Tuning a minibinder against a Bacillus DUF3168 protein

The target is a DUF3168 domain-containing protein from Bacillus.

Target sequence: MRDLHKEIKQALENNQELVQLLGGKRIGRLFFDGDKKSPYITFSEVNNQDGDFVDDEVYTSVLLYQIDIWSKKPIAMQCKKEVDKVMKSLGFTRFSTADLYEPDTGIHHYGMRYRTKIRLYEGE

Starting binder: MIEIFNEKDAMKTLKDYEEVKLTGWLGKAKLDGISYFYGDFKVKDKNGKTRKVRVYIPKSEFAQ

The predicted pose of the binder on its target:
């Protein structure tokens, strides 16, 4: 079973506009190990399903990932635009968004779900 | 259900599982006077057995 954990992390960290918006490479899988005073991103696998079959063997997988942006700054559109660029370059399509605000903490939470289908190759 | 009350302990615990999938960042809770965000995860061990894990982040971690 294949995942895209390393590919997603690397692609997000290599987007200079996104890194500038976050104030660094403030990106973690599942959790971010750092202070929460500046914006940060977590990304997580949500699902990994069997896709197409050839001769009753799985040939492709459907992957769902969630990207969460946590920020006291109202940078929703800027960050979402750059995340979309990264995820599109990896073959993902965005199919869900949620923008939430918590007045107690002043935190904006932007959640986005992305879907792609990948081919499983022998030797991978 | 496994409940974990900070991200550092969650990272430590989740290393023991072969698969970790996010269900979602689902809500807010107040427990013993402390306010949290929480997210739910589904984890799978090497034998394919699944468990639910709830990870809490104290809202104070976001305070200035």

All structures and binding outcomes here are computational predictions, and none has been measured.

What happens with K to E at position 28, V to A at 55, I to D at 57 and A to R at 63?

Prediction: This mutant is far inferior by the score to the starting binder, our first baseline. No reliable complex emerges. The binder's K28 had formed a salt bridge with target E102, and V55 had rested against target F31, so charge reversal and lost packing are both plausible causes.

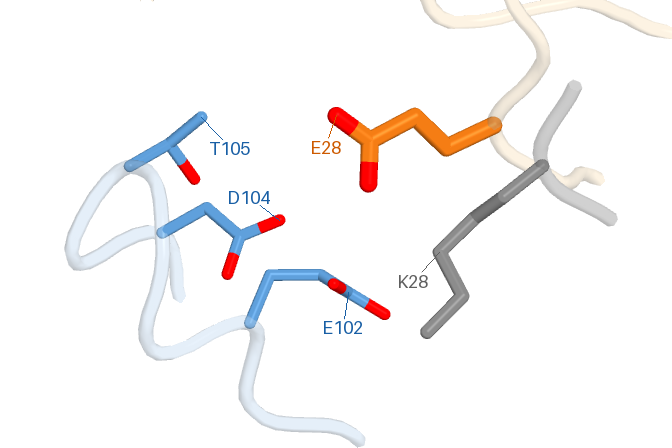
K to E at position 28 near target E102, D104 and T105, overlaid on the earlier pose, with the old side chain gray, the new one orange and target residues blue. In every panel, a dashed line is a polar contact in that particular model; the text goes by what most predictions agree on, which may be fewer bonds.

How about E to F at position 7, M to F at 11, L to N at 22 and F to Q at 62?

Prediction: The substitutions are expected to reduce affinity sharply, and the binder's placement becomes uncertain. They remove E7's salt bridge to target K36 and put polar groups where L22 met target S44 and Q66 and where F62 met target Y40, W70 and I107. The blame cannot be divided.

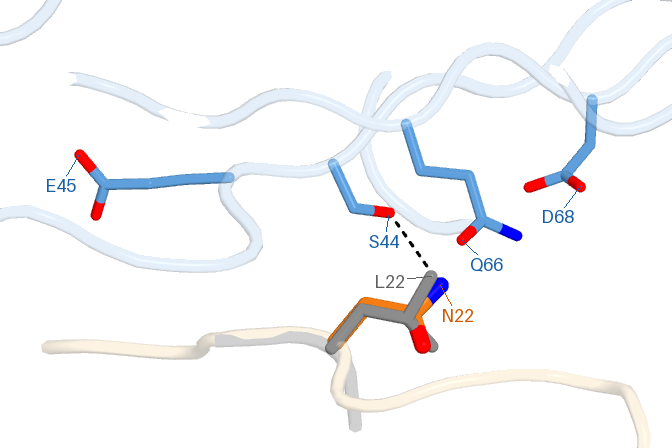
L to N at position 22, with target S44, E45, Q66 and D68.

What follows from K to E at position 15, R to Q at 51, V to A at 53 and E to D at 61?

Prediction: The effect is positive, and this mutant becomes the baseline. The first three positions make no lasting target contact, while the shorter D61 gives up a salt bridge to target K36. Elsewhere, binder W25 gains a hydrogen bond to target D68, and binder F37 settles against target W70 and I107. That may reflect better seating, but no single substitution can be credited.

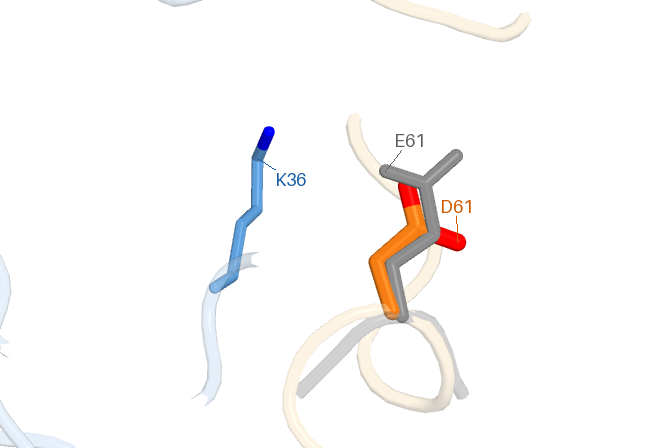
E to D at position 61, beside target K36.

What about E to D at position 7, L to M at 22, K to N at 28 and F to L at 62?

Prediction: The combination is strongly damaging and yields no trustworthy binding mode. The swaps look mild, but each alters a residue touching the target. In particular, asparagine lacks the charge that paired with target E102, and leucine lacks the ring that lay against target Y40 and W70.

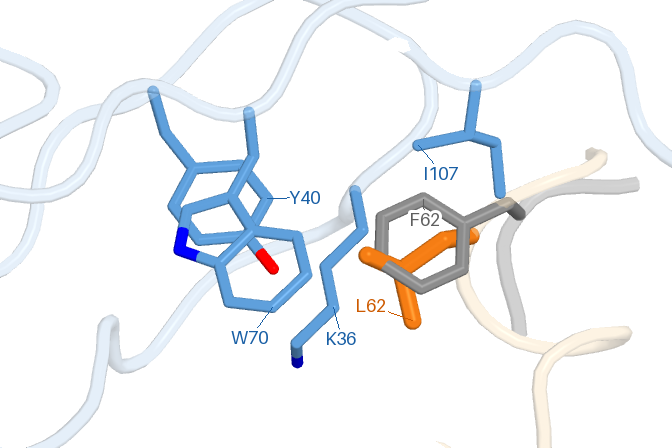
F to L at position 62, with target K36, Y40, W70 and I107.

What is the effect of A to W at position 10, K to T at 21, I to D at 57 and Q to D at 64?

Prediction: The complex is greatly destabilized, with no clear docking position. The binder's small helical A10 had sat against target F31, where tryptophan may not fit. Threonine also shortens the side chain that lay along target E45 and V46, though neither explanation is tested separately.

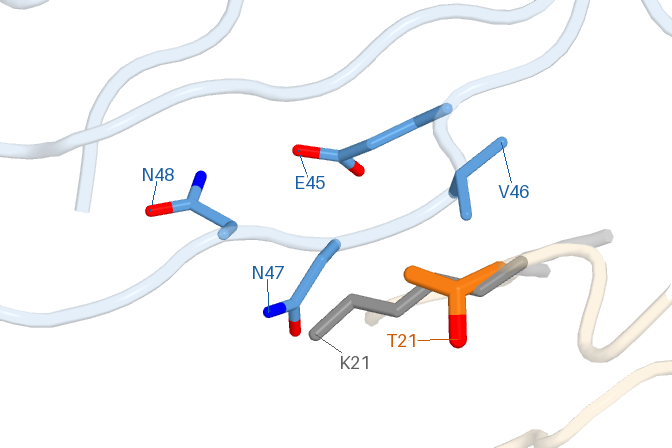
K to T at position 21, with target E45, V46, N47 and N48.

What does T to Y at position 23 do on its own?

Prediction: It is expected to enhance affinity greatly, and it joins the baseline. This binder strand position keeps its backbone hydrogen bond to target R113, and the new ring reaches target N47. Binder E7 also gains contact with target F32 and a hydrogen bond to Y40, while binder K8 meets target D33. Binder W25 loses its hydrogen bond to target D68 and its contact with H109, but the broader coverage seems to outweigh this.

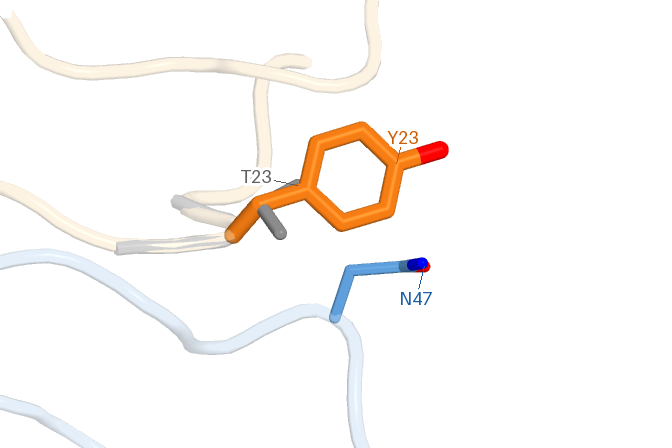
T to Y at position 23, beside target N47.

How does the binder fare with E to D at position 7, E to D at 19, Y to R at 23 and I to Y at 57?

Prediction: It is far inferior by the score. D7 still pairs with target K36 but no longer reaches F32 or Y40. R23 loses the tyrosine's contacts, D19 sits near the like-charged target E45, and Y57 trades target K36 for F31. Several parts of the interface seem to suffer together.

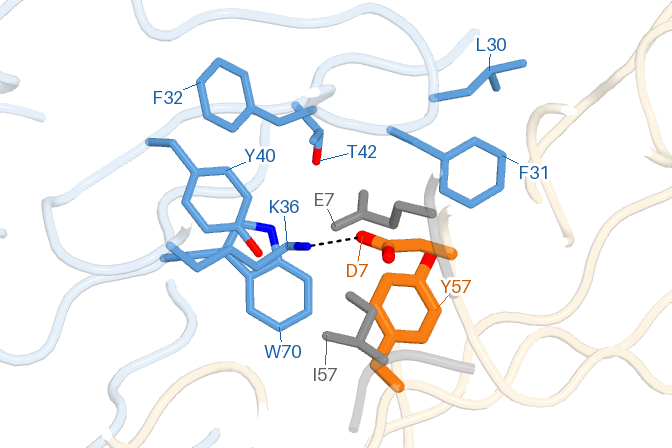
E to D at position 7 and I to Y at 57, with target residues including F31, F32, K36, Y40 and W70.

What does F to L at position 62 do alone?

Prediction: The effect is strongly negative. From its binder loop, F62 had touched target K36, Y40, W70, K72 and I107, and leucine retains only I107. Binder E7 also loses target F32 and Y40. This patch of rings and long side chains apparently needs a broad, flat partner, and hydrophobicity alone is insufficient.

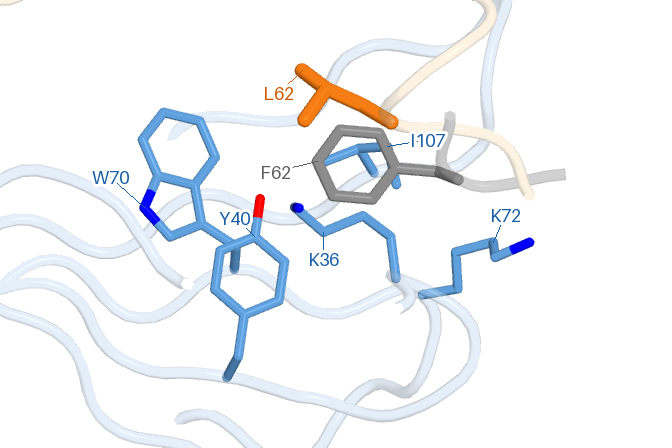
F to L at position 62, with target K36, Y40, W70, K72 and I107.

And K to E at position 28 by itself?

Prediction: It is expected to reduce affinity. A salt bridge from this binder strand to target E102 becomes a close approach of negative charges, which probably explains the loss. The penalty is smaller than in the first mutant, suggesting that the other substitutions there also mattered, although the baseline has since changed.

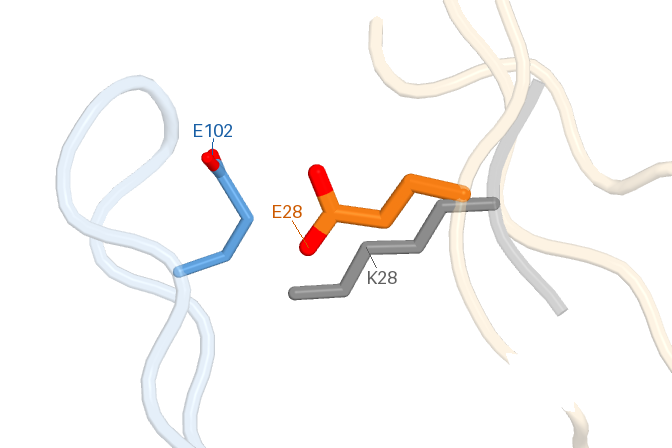
K to E at position 28, beside target E102.

What comes of E to Y at position 7, A to Q at 10, K to Q at 21 and F to W at 37?

Prediction: The set is highly damaging, and the binder finds no dependable position. It removes the charges that paired binder E7 with target K36 and binder K21 with target E45. It also adds bulk against target F31 and, at position 37, against target W70 and I107. Any of these could contribute.

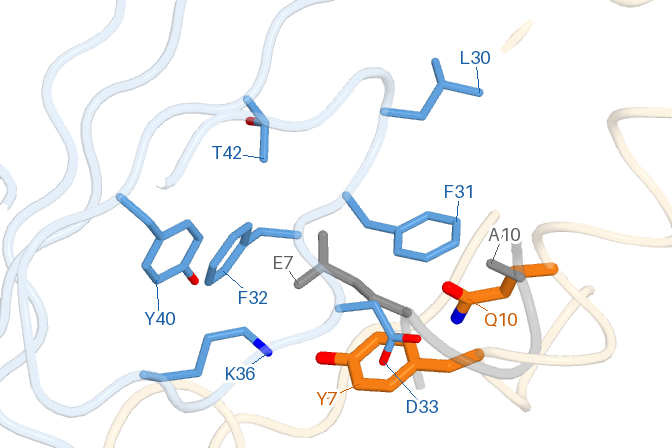
E to Y at position 7 and A to Q at 10, with target residues including F31, F32, K36 and Y40.

What about D to E at position 61, the residue it started with?

Prediction: The substitution is tolerated, with essentially no change, and the baseline keeps D61. The longer side chain restores the salt bridge to target K36, which aspartate only grazes. This loop pairing seems to add little, perhaps because binder E7 already engages that lysine.

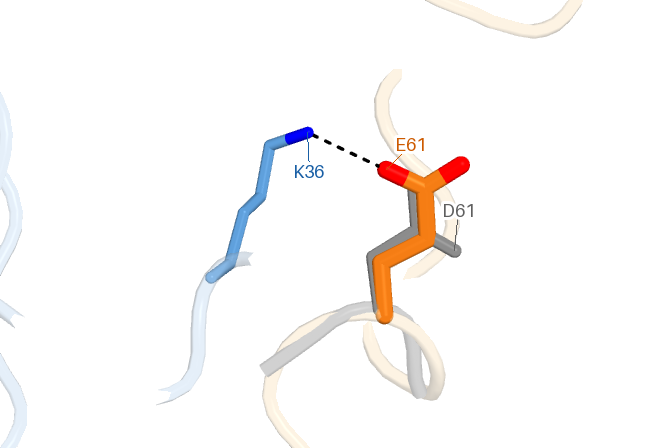
D to E at position 61, beside target K36.

How does W to T at position 25 play out?

Prediction: It greatly destabilizes the complex. The binder's loop tryptophan had packed against target F31, D68 and W70, whereas threonine only brushes target R113. Binder L26 now meets target W70, but apparently cannot replace the large ring, and binder E7 loses its hold on target F32 and Y40.

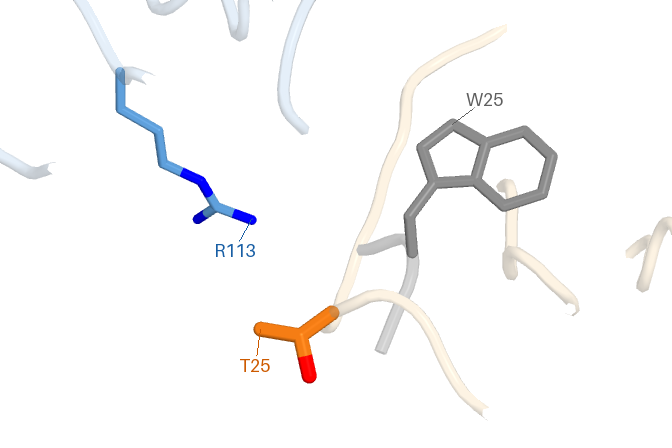
W to T at position 25 near target R113, with the old binder overlaid on the new pose.

And W to N at position 25?

Prediction: This mutant is also far inferior by the score. Asparagine makes a hydrogen bond to target R113, yet the tryptophan's packing is gone and the same E7 contacts disappear. Both small polar replacements suggest that this site depends on filling the space by target F31 and W70.

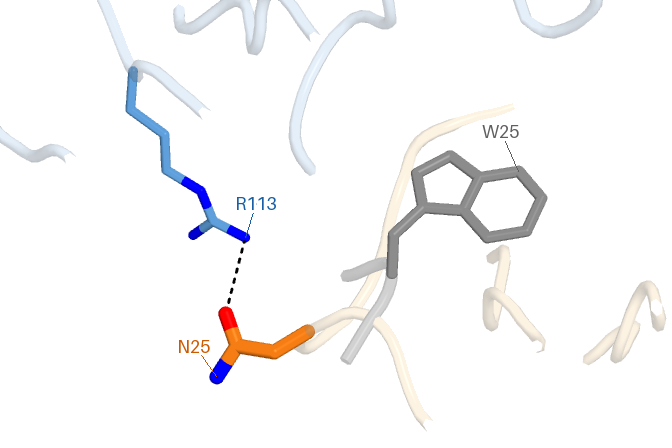
W to N at position 25 near target R113, with the old binder overlaid on the new pose.

What results from L to A at position 22, F to Y at 41, I to V at 57 and F to M at 62?

Prediction: Affinity is expected to fall steeply, and no convincing complex forms. Positions 22 and 57 shrink, position 62 loses its ring, and a hydroxyl appears where binder F41 had met the nonpolar target L30 and F31. Poorer packing is a reasonable guess, without a single identifiable culprit.

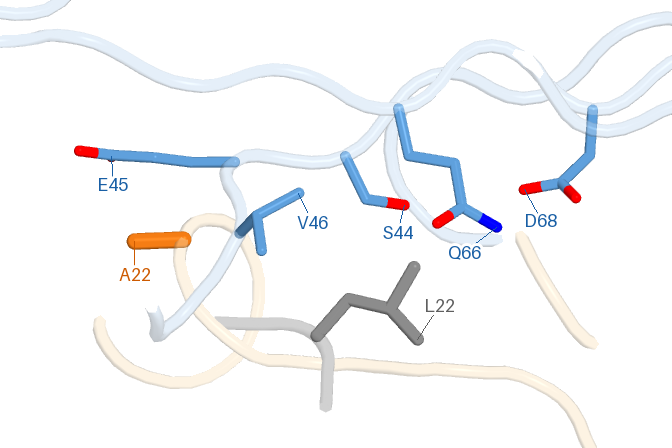
L to A at position 22, overlaid on the earlier pose, with target S44, E45, V46, Q66 and D68.

What does I to Y at position 57 do without other changes?

Prediction: It is strongly damaging. The strand isoleucine had fitted against target K36 and W70, while tyrosine touches F31 instead. Binder E7 loses its hydrogen bond to target Y40, and binder K21 its salt bridge to target E45. The larger ring may push the binder out of its preferred seat.

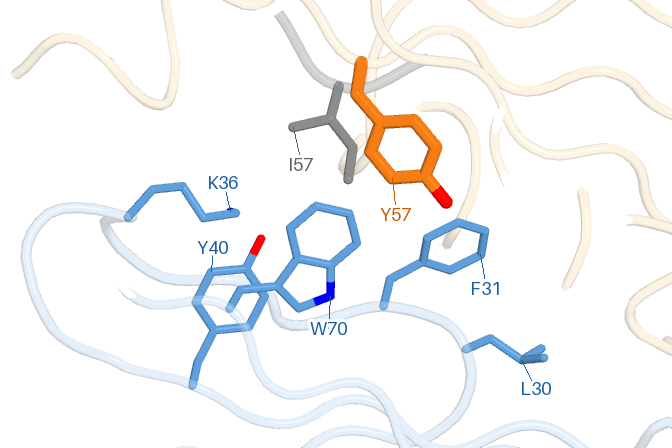
I to Y at position 57, with target L30, F31, K36, Y40 and W70.

How about M to R at position 11, L to F at 14, Y to T at 23 and G to R at 39?

Prediction: The combination is tolerated, with no clear gain, so it is not carried forward. R11 adds a salt bridge to target D33, F14 stays against target F31, and R39 touches target W70 while hydrogen bonding to S44 and the L30 backbone. These gains may offset the loss of Y23's contacts and of E7's bonds to target F32 and Y40.

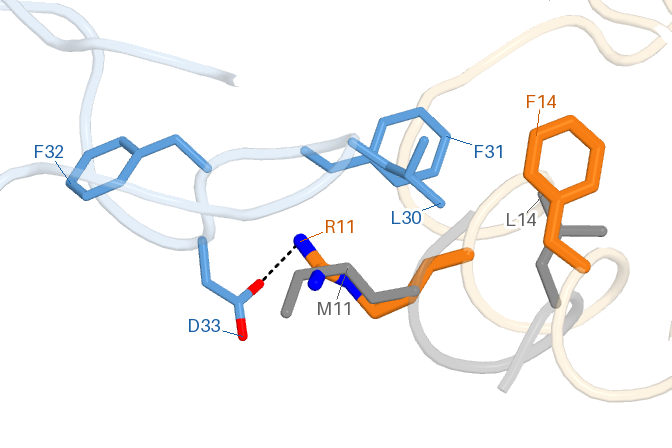
M to R at position 11 and L to F at 14, with target L30, F31, F32 and D33.

What happens with E to Q at position 7, L to E at 14, K to Y at 21 and F to V at 37?

Prediction: The effect is strongly negative, leaving the binding mode unresolved. The salt bridges to target K36 and E45 lose their binder partners, a charge replaces the leucine against target F31, and valine offers less surface to target W70 and I107. Their separate costs are unknown.

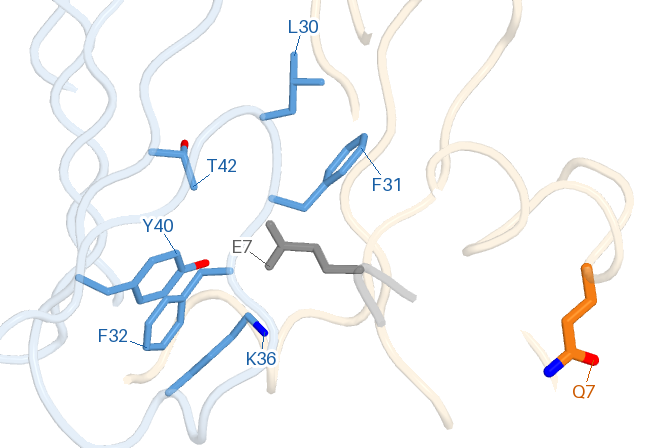
E to Q at position 7, overlaid on the earlier pose, with target residues including F31, F32, K36 and Y40.

The best design is the mutant that introduced T to Y at position 23. It also carries K to E at 15, R to Q at 51, V to A at 53 and E to D at 61. Its interface is confidently modelled, and it is predicted to bind far better than the starting binder.

Final binder: MIEIFNEKDAMKTLEDYEEVKLYGWLGKAKLDGISYFYGDFKVKDKNGKTQKARVYIPKSDFAQ

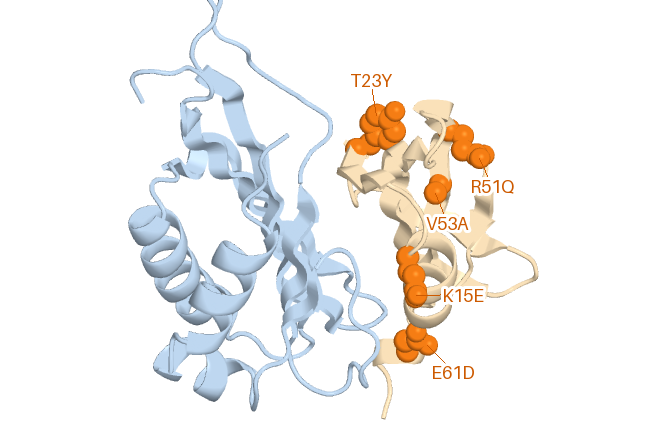
The final complex, with the target pale blue, the binder pale orange and side chains that differ from the start as orange spheres.

For this target, the predictions favor large aromatic side chains in specific places: binder W25 against target F31 and W70, F62 across target K36, Y40, W70 and I107, and Y23 beside target N47. Position 57 prefers the compact isoleucine to tyrosine, and position 28 favors a positive charge facing target E102.

With less direct evidence, since they changed only in groups, the predictions also favor nonpolar binder residues at 10, 14, 41 and 55 around target F31, and F37 by target W70. The same holds for E7 reaching target F32, K36 and Y40, K21 pairing with target E45, and L22, whose backbone bonds to target E45 and N47. Position 61 accepts either acid. The changes to avoid are small polar residues at 25, leucine at 62, tyrosine at 57 and a negative charge at 28.